The target is the toxin HicA from Chloroflexota: MTGLPPLKVREVVKGLQTLGFEKIRQKGGHAIFHHQDCRRALIPIHPAKTVSPYLLSDILKHLEIEENEFLRAAGRR

The starting antibody Fv, numbered sequentially along each chain: VH: QVQLQESGPGLVKPSETLSLTCTVSGFPVSKAKWHWVRQAPGKGLEWLGVISPELDTNYNTPFTSRLTISVDTSKNQFSLKLSSVTAADTAVYYCARAKGSSLDHWGQGTLVTVSS VL: EIVLTQSPDFQSVTPKEKVTITCRASQSVNIVLHWYQQKPDQSPKLLIKHVSTLLSGIPSRFSGSGSGTDFTLTINSLEAEDAATYYCQQLHRSPSTFGQGTKLEIK

Predicted structure:
């Protein structure tokens, strides 16, 4: 269960970049983001222009980022 | 409860290889990112490097040619080798678990002295 | 490499006073800044992650603030057990770096 709102792809990208992730590759409708502590994430970038709260929650769990921390990083809190 | 314990020789001769092991209890070594940090006597903390569950590594720039971090899943351990040591490598060495980018569990530390 | 400079290096403080420790980064670390406490002869302990998030079990007298290049750790009513050395750490950009430390002693 997540309290995340739907975020636009650019908000998700902003949140990741604020937390030190960099885009290293784009492959089809996804972008691969890498952190120098060796974490990585695959982010859908087309065609919906938003990332569902459920998918984002799963990504954040994998990256070990708390939802409120991510929302602050994305400019939403 | 996750516990980390460093082990290895406390005395290493100059030009030799410093070799340490971190034994992990209460958590699978294959499921986290693991860091090494050191602290010279009376000095601050210095980050050495990280290894991921995928066995990717990133090392602090001065150590890229001398440092190897590795994992032994059968023993639930990860380790550090630092080659060609000098007196400047004398320090307390800590192993640590990362959660995200922060280091939430640390070993007790082990002093390694580099001396003839 | 991003240099973290703490102030002060050392402070002698009276119990129940408010203590403020600063950490200044040579480049933006956004919010990827963490605070650790190290008591004598002990390993470091994570107090605060991502500027302001207290770890479970950390007393509420500790708080953190800031963003970008300027960060503050505050102890609102110092207790004797807070005598320790405090370090900030960034992992926004490789390599991870720590500040030089701030040692607090009780008067």

All structures and binding outcomes here come from predictions, not measurements.

## Mutant 1

Problem: In the starting template, heavy K33 forms a salt bridge with target E64 and touches D37 and the like-charged R39. Light N30 hydrogen-bonds to target T18, and light V32 contacts target L19. What do heavy K33→Y, light N30→Y and light V32→F do?

Solution: They are predicted to diminish binding greatly. The rings meet target C38, R39, T18 and L19, but the antibody shifts and loses the salt bridge. Both added bulk and lost charge may contribute.

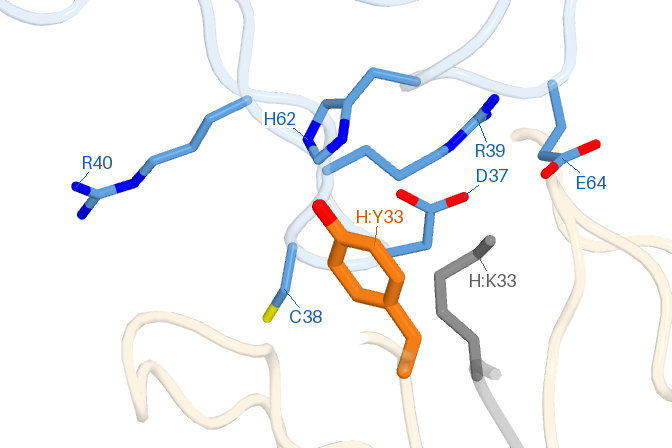
Heavy K33→Y near target D37, R39 and E64, with the old side chain gray, the new orange and target residues blue. Only one of the repeated predictions is pictured each time, with dashes for its possible hydrogen bonds; only those that persist from model to model count as bonds in the text.

## Mutant 2

Problem: Light H92 rests against target G20 and hydrogen-bonds to its backbone. How does light H92→T fare?

Solution: This mutant is a poorer predicted binder. Threonine only grazes target G20 and Q36, probably being too short to replace the ring.

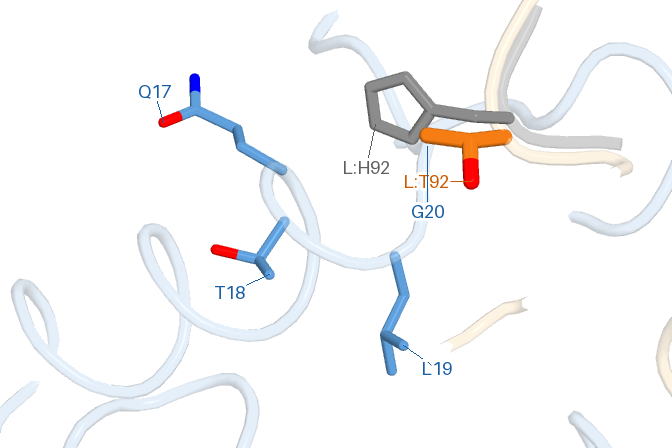
Light H92→T beside target L19 and G20.

## Mutant 3

Problem: Heavy D56 touches target C38, light I31 touches target L19, and light T53 brushes target E69 and R72. What follows from heavy D56→L, light I31→F and light T53→V?

Solution: The predicted effect is negative. Leucine adds target R40 and phenylalanine adds R72 and A73, while valine makes no lasting contact. These contacts do not explain the decline.

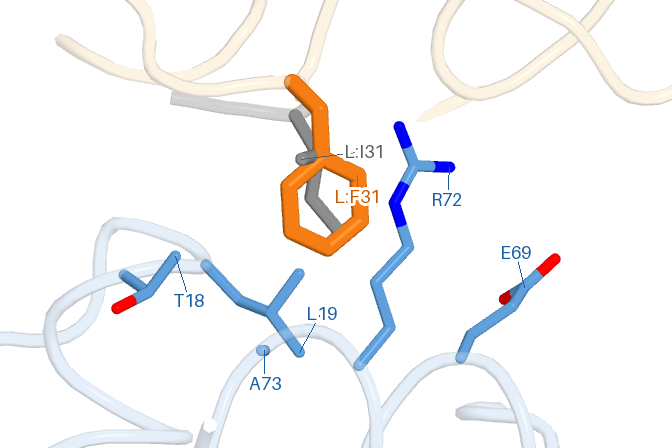
Light I31→F near target L19, R72 and A73.

## Mutant 4

Problem: Heavy D56 contacts target C38, light K49 pairs with target E66, and light H50 hydrogen-bonds to target E69. What about heavy D56→W, light K49→R and light H50→V?

Solution: The combination is predicted to boost binding and becomes the template. Tryptophan lies against target C38 and R40. Arginine bonds to target E69 and the E64 backbone, while valine touches E69 and bonds to R72 through its own backbone. Broader packing may help, though no mutation is tested alone.

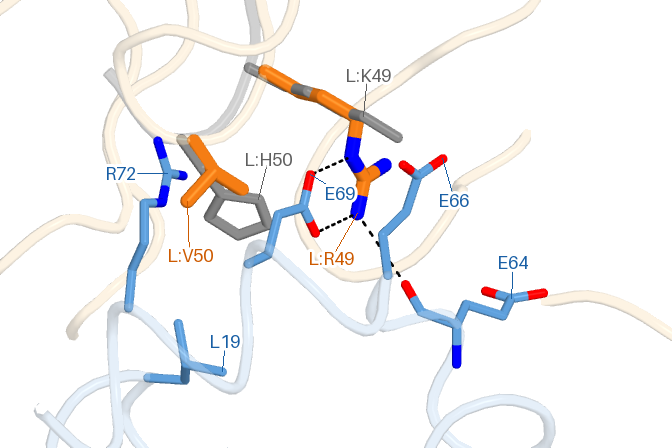
Light H50→V and K49→R near target E64, E66, E69 and R72.

## Mutant 5

Problem: The backbones of heavy G100 and light S94 bond to target E64 and Q36, respectively, and light I31 touches target L19 and A73. How do heavy G100→K, light I31→D and light S94→N affect binding?

Solution: A much weaker binder is expected. The complex cannot be modelled reliably, so its contacts are unknown. Lysine may crowd the loop, and aspartate may suit a nonpolar patch poorly.

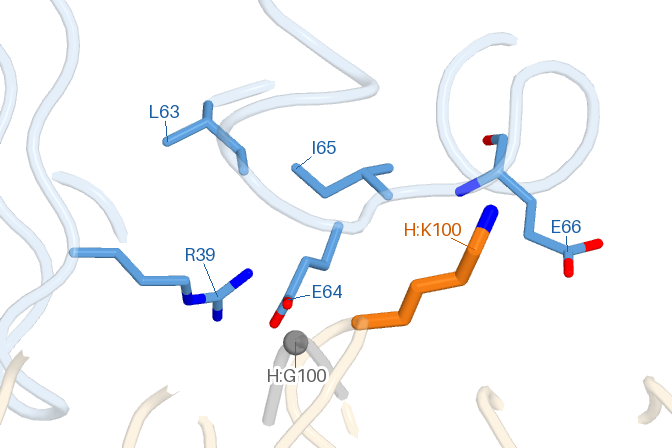
Heavy G100→K, overlaid on the template's pose, near target R39 and E64.

## Mutant 6

Problem: Heavy K33 pairs with target E64, heavy N58 bonds to the target Q36 backbone, and light V32 touches target L19. What happens with heavy K33→Y, heavy N58→Y and light V32→W?

Solution: The set is predicted to be damaging. The rings make additional contacts, including target H34 and I65, but these may not repay the lost salt bridge and the packing lost nearby.

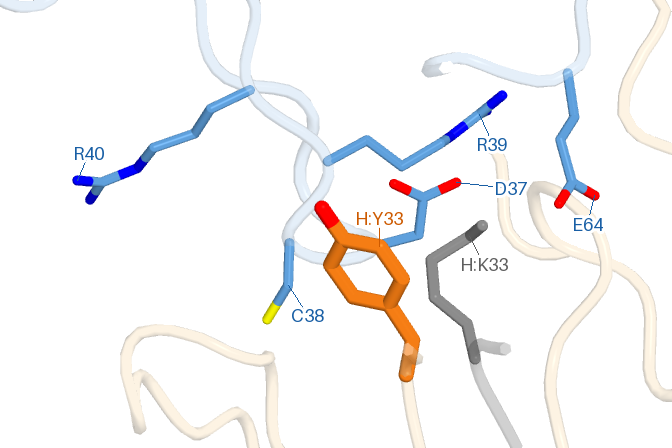
Heavy K33→Y beside target C38, R39 and E64.

## Mutant 7

Problem: Light V50 touches target E69, and its backbone bonds to target R72. What does light V50→D do?

Solution: The predicted effect is strongly negative. Aspartate sits close to target E69, and hydrogen bonds to R72 disappear. Repulsion between the two acids is the likely cause.

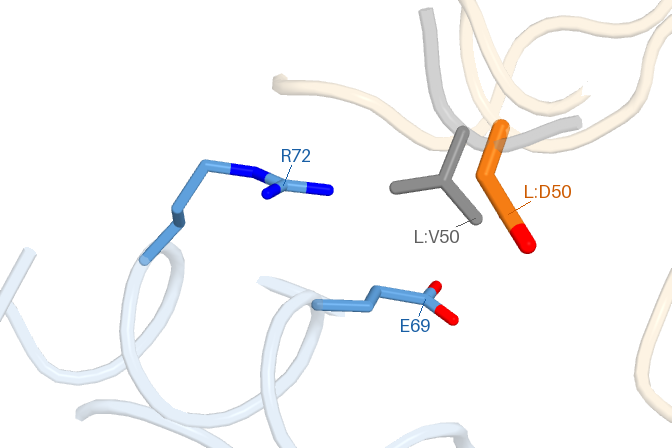
Light V50→D beside target E69 and R72.

## Mutant 8

Problem: Heavy S101 grazes target D37 and R39, while light N30 and S94 bond to target T18 and Q36, respectively. How do heavy S101→F, light N30→S and light S94→I fare?

Solution: They yield a poorer predicted binder. Phenylalanine reaches target L19, F21, R39 and I65, and the other two positions keep their contacts. However, light-chain bonds to target E64 and R72 vanish, suggesting that the added bulk disturbs neighbors.

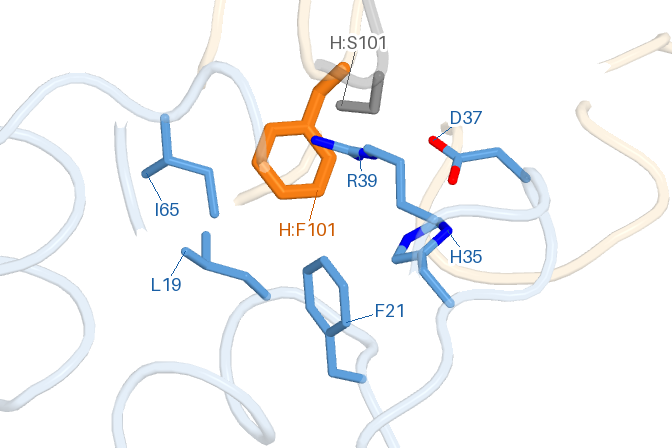
Heavy S101→F among target L19, F21, R39 and I65.

## Mutant 9

Problem: Heavy G100 bonds to target E64, heavy S101 skims target D37 and R39, and light S94 bonds to target Q36. What results from heavy G100→T, heavy S101→R and light S94→H?

Solution: Binding is predicted to diminish sharply. Arginine pairs with target E69 but approaches the positive R39. The antibody moves and heavy K33 loses its salt bridge, perhaps through crowding and repulsion.

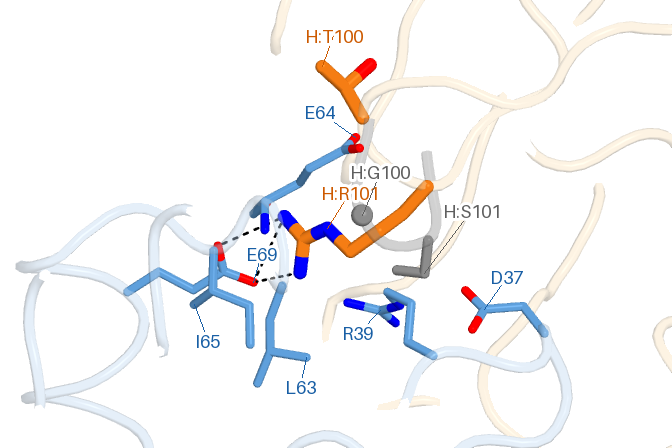
Heavy S101→R and G100→T near target R39, E64 and E69.

## Mutant 10

Problem: Heavy S52 brushes target C38, heavy N58 bonds to the target Q36 backbone, and light L91 contacts target H35 and D37. What about heavy S52→Y, heavy N58→H and light L91→Q?

Solution: This mutant is expected to be a weaker binder. Tyrosine rests on target C38 and glutamine preserves leucine's contacts. Histidine touches target Q36 without the hydrogen bond, a possible cost.

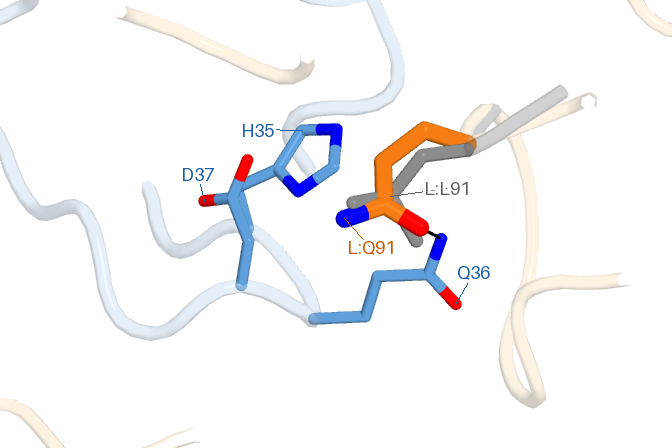
Light L91→Q beside target H35, Q36 and D37.

## Mutant 11

Problem: Heavy V50 touches target D37, light N30 bonds to target T18, and light R93 pairs with target E22. What do heavy V50→I, light N30→G and light R93→Q do?

Solution: Together they are predicted to be damaging. Isoleucine keeps its contact, but the bonds to target T18 and E22 go. Either loss could contribute.

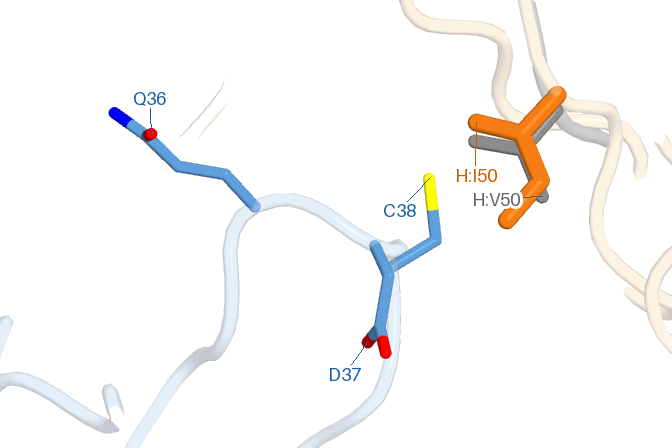
Heavy V50→I near target Q36, D37 and C38.

## Mutant 12

Problem: Light R93 forms a salt bridge with target E22. What does light R93→K do alone?

Solution: It is predicted to be tolerated, with binding about unchanged, and the template stays. Lysine loses the bridge and merely brushes target Q36, suggesting that this charge pair contributes little.

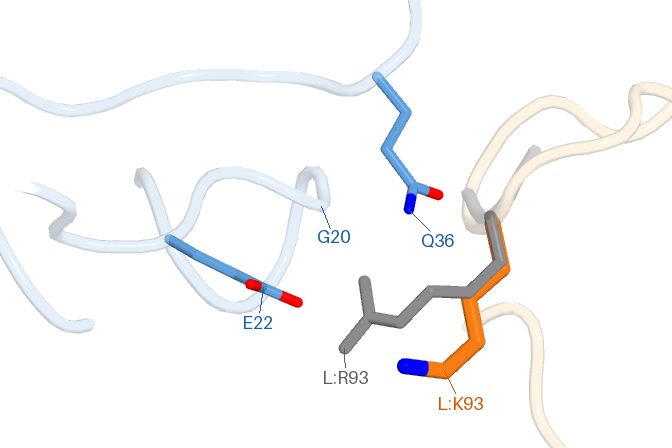
Light R93→K near target G20, E22 and Q36.

## Mutant 13

Problem: Heavy A98 grazes target E64, while light N30 and S52 hydrogen-bond to target T18 and R72, respectively. How do heavy A98→G, light N30→G and light S52→D fare?

Solution: The result is a far poorer predicted binder. Aspartate gains a salt bridge with target R72, but bonds to the T18 and E64 backbones are lost. Two new glycines may also loosen the loops.

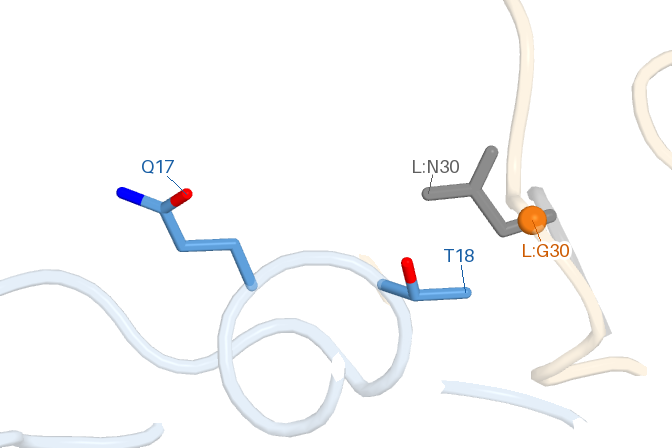
Light N30→G beside target Q17 and T18.

## Mutant 14

Problem: Heavy A98 makes only glancing contact with target E64. What follows from heavy A98→L?

Solution: It is predicted to be severely damaging. Leucine presses against target D37 and R39, while heavy K33 loses its salt bridge and light N30 its hydrogen bond. The larger side chain probably displaces useful contacts.

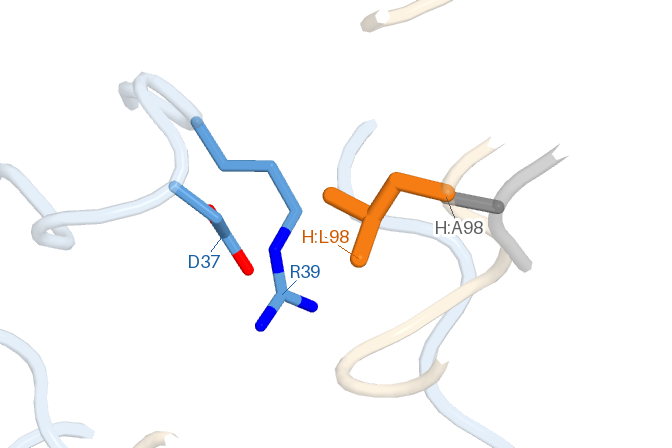
Heavy A98→L beside target D37 and R39.

## Mutant 15

Problem: In the current template, light H92 lies against target G20. What does light H92→F do?

Solution: The mutation is predicted to be advantageous and joins the template. Phenylalanine covers target L19 as well as G20, and light T53 gains a hydrogen bond to target E69. Given the threonine result, this site seems to reward a broad ring.

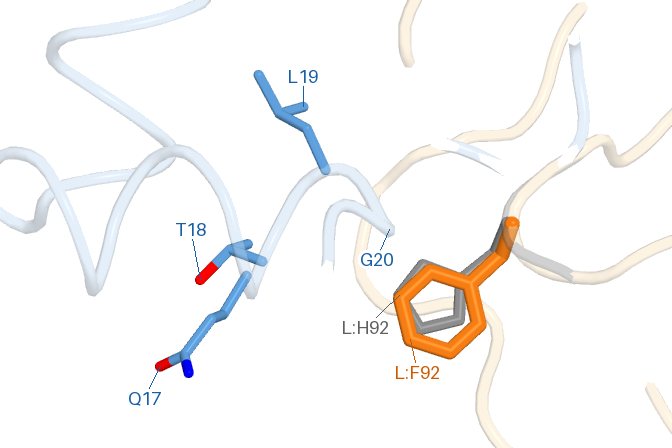
Light H92→F beside target L19 and G20.

## Mutant 16

Problem: Heavy K99 pairs with target E66, light R49 bonds to target E64 and E69, and light L91 contacts target H35 and D37. What happens with heavy K99→R, light R49→K and light L91→A?

Solution: The predicted effect is positive, and all three are kept. Arginine forms a salt bridge with target E64, the restored lysine pairs with E66, and alanine's backbone bonds to H35 and Q36. The charges may be better matched, but individual contributions are unresolved.

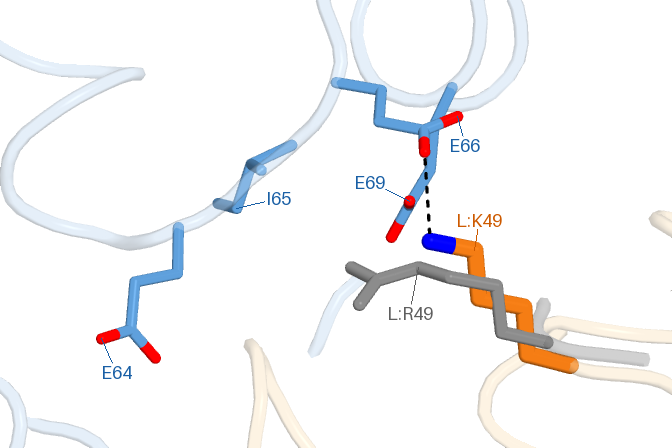
Light R49→K near target E64, E66 and E69.

## What the predictions favor

Mutant 16 is the best overall and a far better predicted binder than the start. It carries heavy D56→W and K99→R with light H50→V, L91→A and H92→F: VH: QVQLQESGPGLVKPSETLSLTCTVSGFPVSKAKWHWVRQAPGKGLEWLGVISPELWTNYNTPFTSRLTISVDTSKNQFSLKLSSVTAADTAVYYCARARGSSLDHWGQGTLVTVSS VL: EIVLTQSPDFQSVTPKEKVTITCRASQSVNIVLHWYQQKPDQSPKLLIKVVSTLLSGIPSRFSGSGSGTDFTLTINSLEAEDAATYYCQQAFRSPSTFGQGTKLEIK

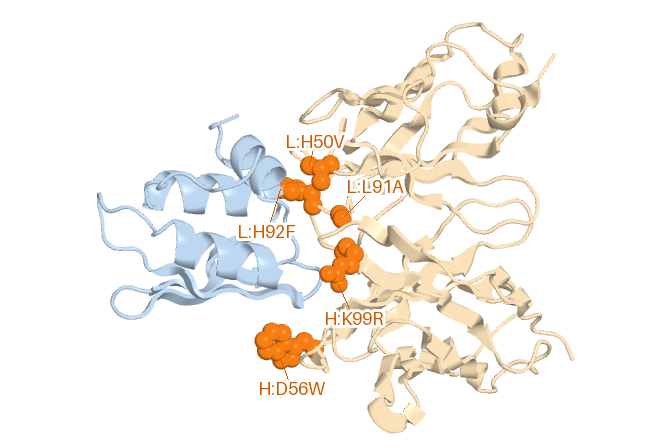
The final complex, with the target pale blue, the binder pale orange and side chains that differ from the start as orange spheres.

The predictions favor positive side chains at heavy 33, heavy 99 and light 49, facing target E64 and E66. They favor an aromatic ring at light 92 over target L19 and G20 and, less certainly, tryptophan at heavy 56 over target C38 and R40. The best design also keeps modest nonpolar residues at light 31, 32 and 50 against the target's helices, and asparagines at light 30 and heavy 58 that bond to its backbone.

They disfavor an acid at light 50, threonine at light 92 and bulk at heavy 98. Larger residues at heavy 100 and 101, tyrosine at heavy 33 and glycine at light 30 also look unfavorable, though they appear only in combinations. Extra contacts often fail to improve predicted binding when existing bonds are lost in exchange.